# Changing a minibinder against a PCI domain-containing protein

The surface that the binder covers on its target, a PCI domain-containing protein, has three parts. A threonine-rich turn between two strands lies in the middle. On one side is a hydrophobic patch built around phenylalanines, and on the other is the target's C-terminal stretch, which offers a lysine and a tryptophan.

Target sequence: MPVLTELRPMYKICQALLILHLCGHGSKCSLVKLHLMHWAMKSPRRMETMILAAQLGQISLPVWGFDPALSIALQLAFRDGLIEATTTGFKLLPKGQQMVTDIMSDGTVMADEKATLSKIGRKITESMVKTISKEWE

Starting binder, 87 residues: MDIKEAIEKLEELANSEKKSLEKLKVEYKETWGKLSKEAKKKLPKEKLEEFRDIYHEGINIALMPLDSEQLKKFIKEVAEKARKFFE

All structures and binding effects here are computed rather than measured, and they may be mistaken.

In the starting model, binder Lys40, Leu48, Phe51, Arg52 and Tyr55 gather around target Trp136, while binder Asp53 forms a salt bridge with target Lys130. Binder Glu57 and Ile61 from helix 3, with Phe74 and Glu77 from helix 4, meet the central turn at target Thr87. The loop joining those helices lays Met64 and Pro65 against target Phe90.

Each candidate carries one or more changes to the binder and is compared with the running best, initially the starting design.

## Binder helices 3 and 4 and the central turn

The first candidate carries p.Ser68Glu, and the prediction flags it as probably neutral for affinity. The position lies at the start of binder helix 4, where neither serine nor glutamate keeps a stable contact with the target. The added charge seems to have no partner, and the change is not kept.

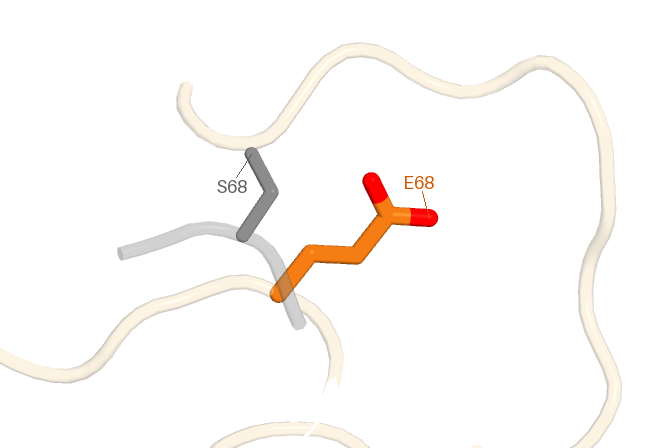
Binder change p.Ser68Glu, with the old side chain gray and the new one orange; target residues, blue in these close-ups, are too distant to be drawn here. Here and below, any dashes link polar atoms that lie close in one sampled model; a bond that most other predictions lack is treated as absent in the text.

The predicted binding verdict on p.Asn60Asp is that it worsens. Binder Asn60, in helix 3, only grazes target Leu31, Val32, Thr87 and Thr88, yet with aspartate there the binder cannot be placed reliably. Aspartate keeps the shape but trades a hydrogen-bond donor for a negative charge, which may be costly beside these uncharged residues.

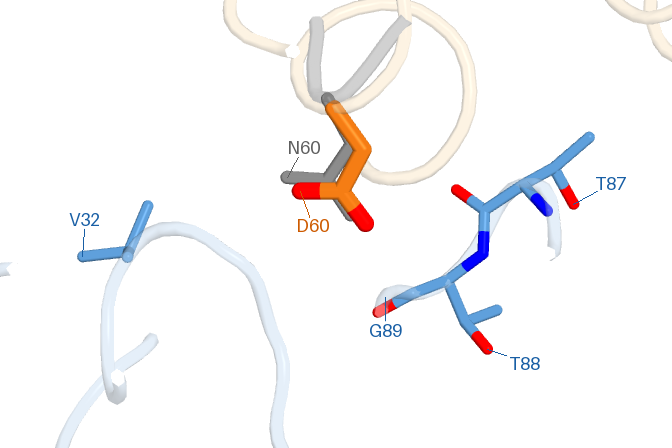
Binder p.Asn60Asp, overlaid on the earlier pose, with target Val32, Thr87, Thr88 and Gly89.

In the presence of p.Lys40Arg and p.Asn60Leu, modelled binding appears diminished. Binder Lys40, in helix 2, hydrogen-bonds to the backbone of target Glu135 and rests against Trp136. Arginine keeps that charge in a broader group, while leucine removes the polarity at position 60. The resulting pose is uncertain, and this pair alone cannot show which change does the harm.

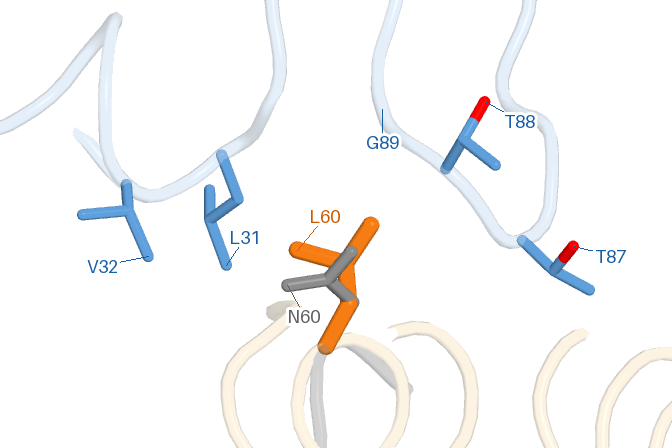
Binder p.Asn60Leu, superimposed on the earlier pose, near target Leu31, Val32 and Thr87 to Gly89.

With p.Asn60Ser on the binder, predicted binding is down against the running best. Serine is still polar, but it is shorter and may not reach the target's central turn as asparagine does. No dependable arrangement of the complex emerges to confirm this.

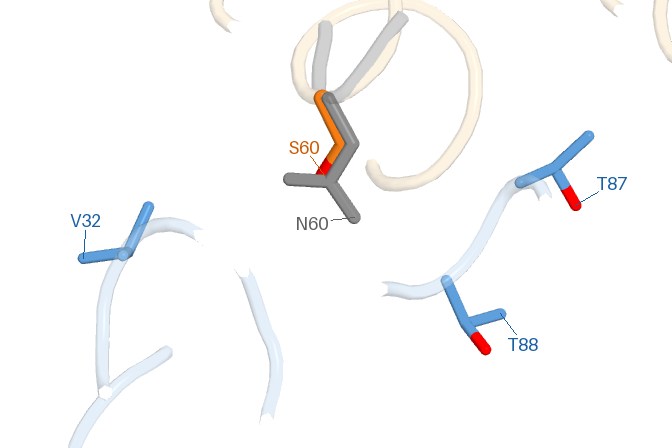
Binder p.Asn60Ser, set on the earlier pose, beside target Val32, Thr87 and Thr88.

If p.His56Lys is introduced, the expected verdict for binding is impairment. Binder His56, one turn along helix 3 from Asn60, lightly brushes target Ser133, and the lysine variant has no well-defined pose. Repulsion from nearby target Lys130 is one possible cause, and loss of the ring is another.

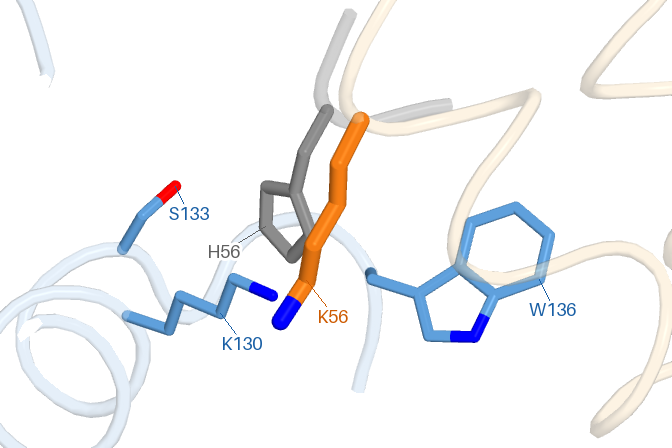
Binder p.His56Lys with target Lys130, Ser133 and Trp136.

On its own, p.Asn60Leu is flagged for a predicted loss of affinity. Leucine might seem a match for target Leu31 and Val32, but the asparagine's light contacts give way to an uncertain placement. This change is thus harmful even without p.Lys40Arg, perhaps because leucine's side chain cannot hydrogen-bond.

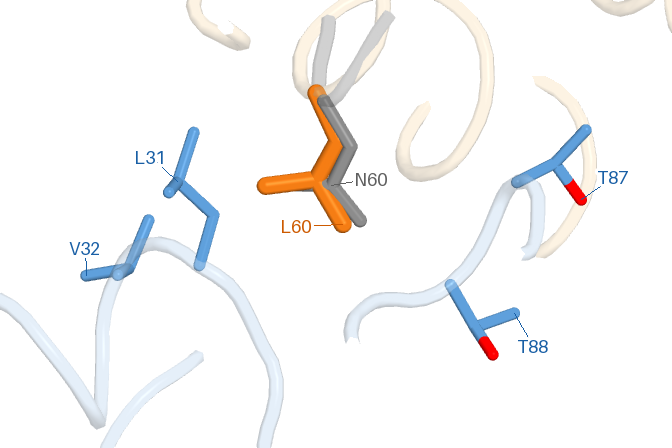
Binder p.Asn60Leu, overlaid on the earlier pose, among target Leu31, Val32, Thr87 and Thr88.

For p.Lys40Arg together with p.Met64Ala, the computed verdict is weaker binding. Met64, in the binder's loop, lies across target Ala85, Gly89 and Phe90, a surface that alanine is probably too short to cover. Arginine may also disturb the contacts with target Glu135 and Trp136. With no trustworthy pose and neither change tested alone, the cause stays open.

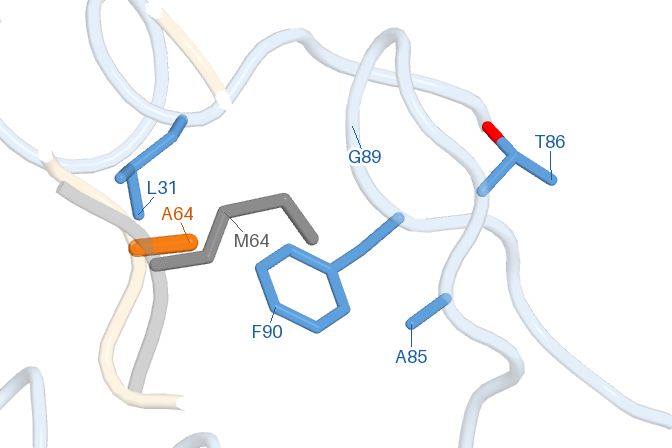
Binder p.Met64Ala, placed on the earlier pose, with target Leu31, Ala85, Thr86, Gly89 and Phe90.

With p.Asn60Thr present, predicted binding appears reduced. Threonine branches close to the backbone, which helices tend to disfavor, and the binder again fails to settle convincingly on the target. Charged, hydrophobic and hydroxyl-bearing replacements all fall short here, suggesting that the turn suits asparagine's particular reach and neutral amide. The starting design remains the running best.

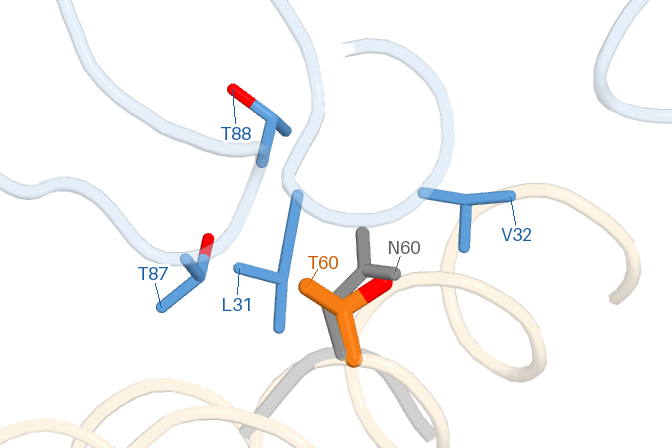
Binder p.Asn60Thr, superimposed on the earlier pose, with target Leu31, Val32, Thr87 and Thr88.

## Binder helices 2 and 3 and the target's C-terminal stretch

With p.Tyr28Leu and p.Ala62Gly on the binder, predicted binding is sharply up against the running best. Position 28 is in helix 2 and position 62 in helix 3, and neither holds a lasting target contact before or after. Elsewhere, binder Leu63 loses its packing against target Phe66, as does binder Pro65 against target Gln75.

The contacts do not explain the gain. Smaller side chains might let the binder's helices settle differently, but neither change can be credited alone. Both are carried forward in the new running best.

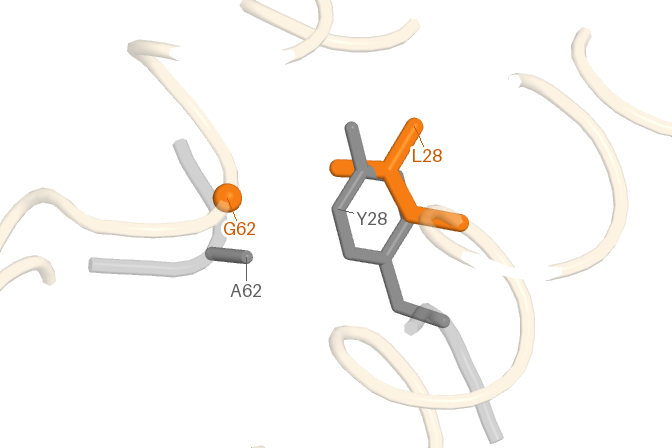
Binder p.Tyr28Leu and p.Ala62Gly, with no target residue near enough to be drawn.

If p.Arg52Val and p.His56Asp are introduced into helix 3, the predicted verdict is severe impairment of binding. In the running best, binder His56 now leans on target Lys130, and aspartate keeps that contact while adding a salt bridge. Binder Asn60 also gains packing against target Thr88. However, valine loses the arginine's contact with target Trp136, and binder Lys40 loses its hydrogen bond to the target Glu135 backbone.

A long arginine can lie along a tryptophan ring in a way that valine cannot. That loss may outweigh the new salt bridge, although the two changes are not separated.

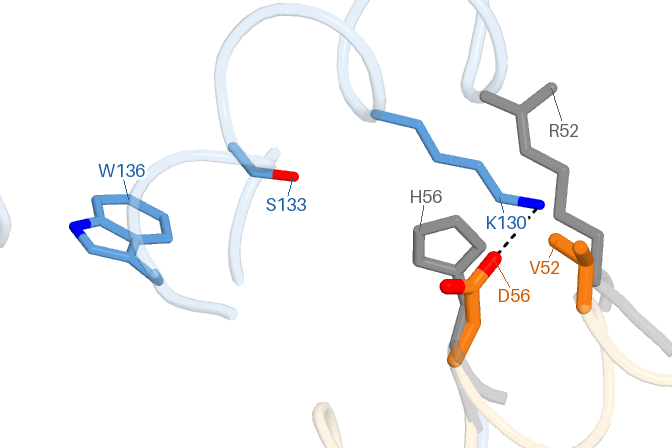
Binder p.His56Asp and p.Arg52Val with target Lys130, Ser133 and Trp136.

The flag on p.His56Tyr is for little or no change in predicted affinity. Tyrosine rests against target Lys130 as histidine does, and binder Asn60 again picks up target Thr88. One ring seems able to stand in for another here, and the running best keeps its histidine.

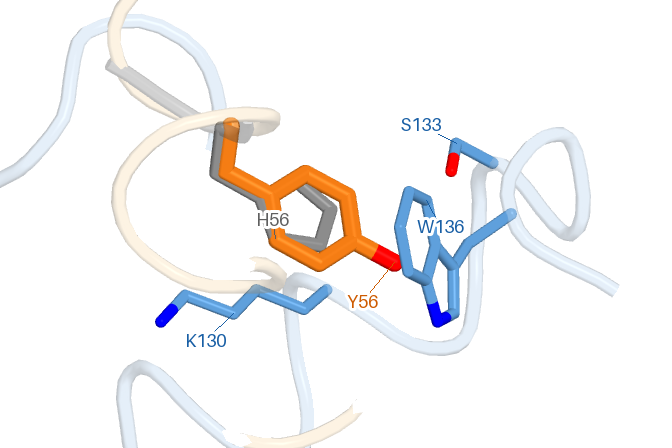
Binder p.His56Tyr beside target Lys130, Ser133 and Trp136.

## The binder's loop and the hydrophobic patch

The modelled verdict on p.Leu66Lys is much weaker binding. Leu66, in the binder's loop, makes only glancing contact with target Ala85, but with lysine there the complex has no reliable geometry. A plausible reason is the cost of drawing a charged group away from water toward a largely hydrophobic surface.

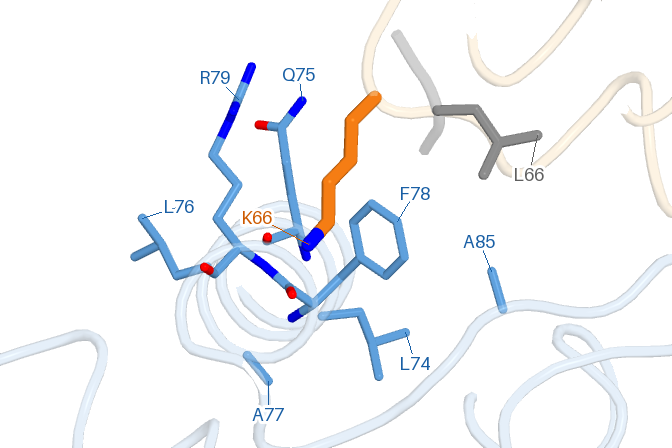
Binder p.Leu66Lys, overlaid on the earlier pose, with target Leu74 to Arg79 and Ala85.

In the presence of p.Asp67Pro, predicted binding appears enhanced. The loop aspartate only skims target Arg79, whereas proline sits against target Phe78. Binder Pro65 also gains contact with target Ser71, and binder Leu66 with target Phe90, although binder His56 lets go of target Lys130.

Proline offers a nonpolar ring to the phenylalanine and restricts the backbone, so it may hold the loop in a shape that fits the patch. It joins p.Tyr28Leu and p.Ala62Gly in the running best.

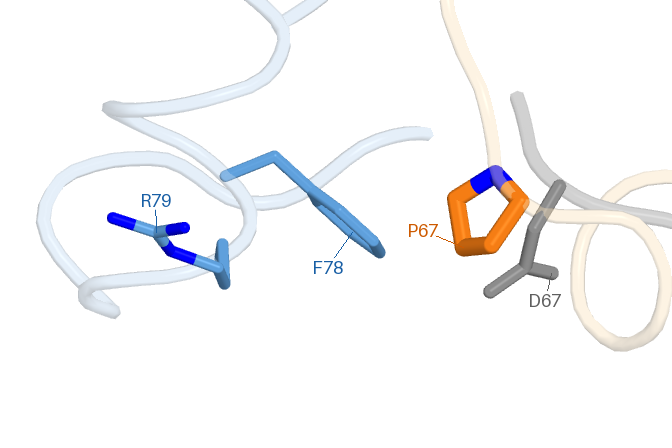
Binder p.Asp67Pro with target Phe78 and Arg79.

## Around target Thr87 and Trp136

With p.Ile61His and p.Lys81Gln on the binder, computed binding falls far below the running best. Binder Ile61, in helix 3, presses on target Thr87, which Lys81 in helix 4 scarcely reaches. The candidate cannot be positioned with confidence. A flat, polar histidine may fit poorly where isoleucine meets the threonine, but losing the lysine's charge could also contribute.

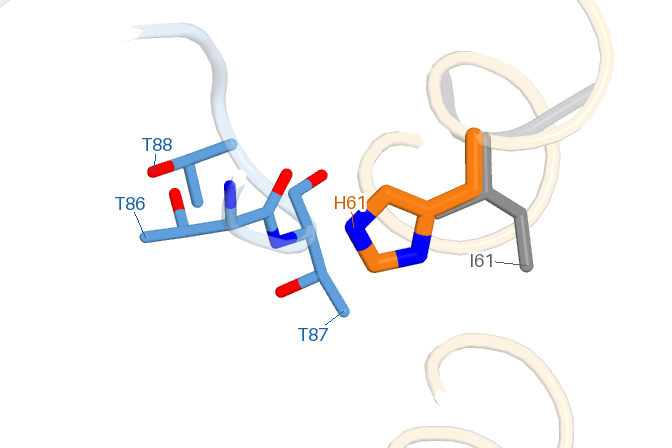
Binder p.Ile61His, set on the earlier pose, with target Thr86, Thr87 and Thr88.

If p.Phe74Lys is introduced, binding is expected to be heavily impaired. Binder Phe74 extends from helix 4 over target Ala85, Thr86 and Thr87, and no credible pose replaces that arrangement. A flexible, charged lysine probably cannot provide the broad nonpolar face that covers this strand and turn.

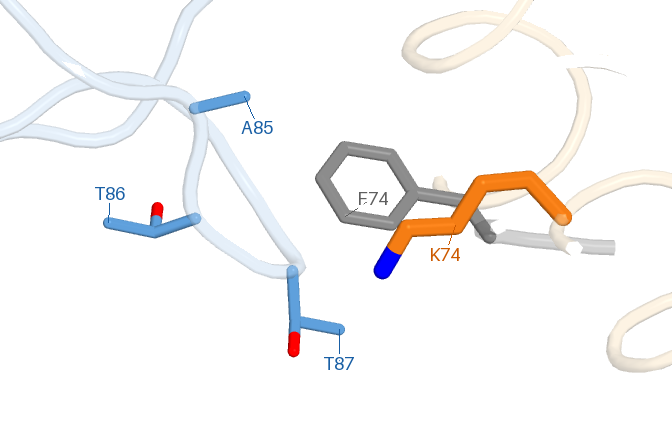
Binder p.Phe74Lys with target Ala85, Thr86 and Thr87.

The helix 3 pair p.Tyr55Phe and p.Leu63Phe is flagged for a predicted affinity loss. Binder position 55 still meets target Trp136 without its hydroxyl, and position 63, though bulkier, still only brushes target Leu31. The differences lie elsewhere: binder Leu66 gains packing against target Ala85, while binder Ile61 and Glu77 both lose target Thr87. Even conservative changes may shift a binder enough to loosen another part of the interface.

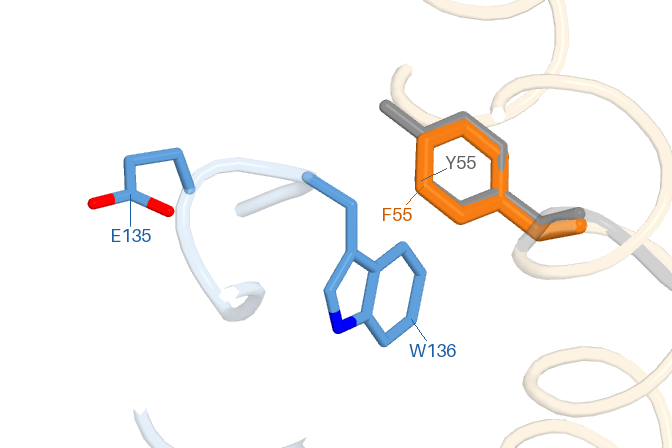
Binder p.Tyr55Phe with target Glu135 and Trp136.

For p.Phe51Met with p.Met64Thr, the predicted verdict is greatly worsened binding. Methionine at position 51, in helix 3, preserves the contact with target Trp136. In the loop, Met64 spans target Leu31, Gly89 and Phe90, but threonine reaches only Phe90. Binder Leu66 also loses target Phe90, while binder Asn60 gains target Thr88. Thinner loop packing is a plausible cause, though the loss of the aromatic ring at position 51 cannot be excluded.

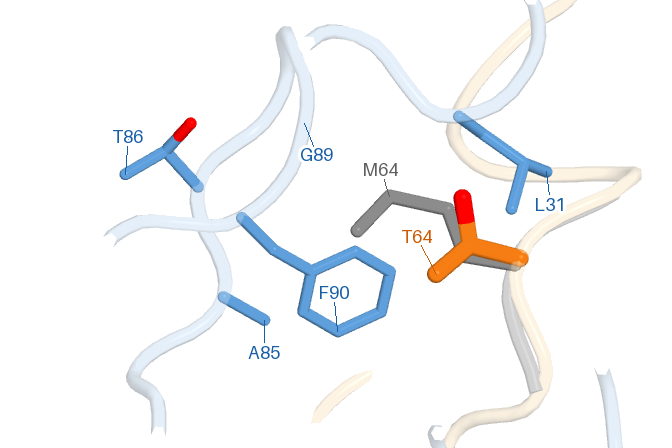
Binder p.Met64Thr with target Leu31, Ala85, Thr86, Gly89 and Phe90.

## The whole interface

The best design overall combines p.Tyr28Leu, p.Ala62Gly and p.Asp67Pro. It is predicted to bind far better than the starting design, and its interface is modelled with confidence.

Final binder sequence: MDIKEAIEKLEELANSEKKSLEKLKVELKETWGKLSKEAKKKLPKEKLEEFRDIYHEGINIGLMPLPSEQLKKFIKEVAEKARKFFE

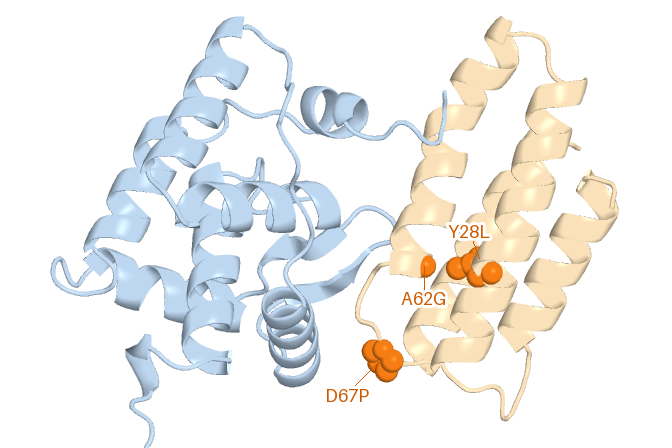
The whole final complex, with the target pale blue, the binder pale orange and the side chains that differ from the start as orange spheres.

At the central turn, the predictions favor polar groups supported by nonpolar packing. Binder Glu57 hydrogen-bonds to target Thr87, and in the final model Asn60 bonds to that residue's backbone, which may be why its replacements fare poorly. Aliphatic Ile61, aromatic Phe74 and Glu77 complete the binder's cover of the turn.

On the hydrophobic patch, they favor a nonpolar binder loop: a long Met64 reaching target Leu31, Gly89 and Phe90, followed by Pro65, Leu66 and Pro67 spread over target Phe90 and Phe78, with binder Gln70 alongside. At the C-terminal stretch, they favor large side chains around target Trp136, supplied by binder Leu48, Phe51, Arg52 and Tyr55, while binder Asp53 pairs with target Lys130. Histidine or tyrosine serves at binder position 56, and away from the interface Leu28 and Gly62 are favored as a pair.

The predictions argue against replacing binder Asn60 and against lysine at binder positions 56, 66 or 74. Less firmly, because the evidence comes from paired changes, they also discourage shortening binder Arg52 or Met64, making Ile61 polar, or placing phenylalanine at both 55 and 63.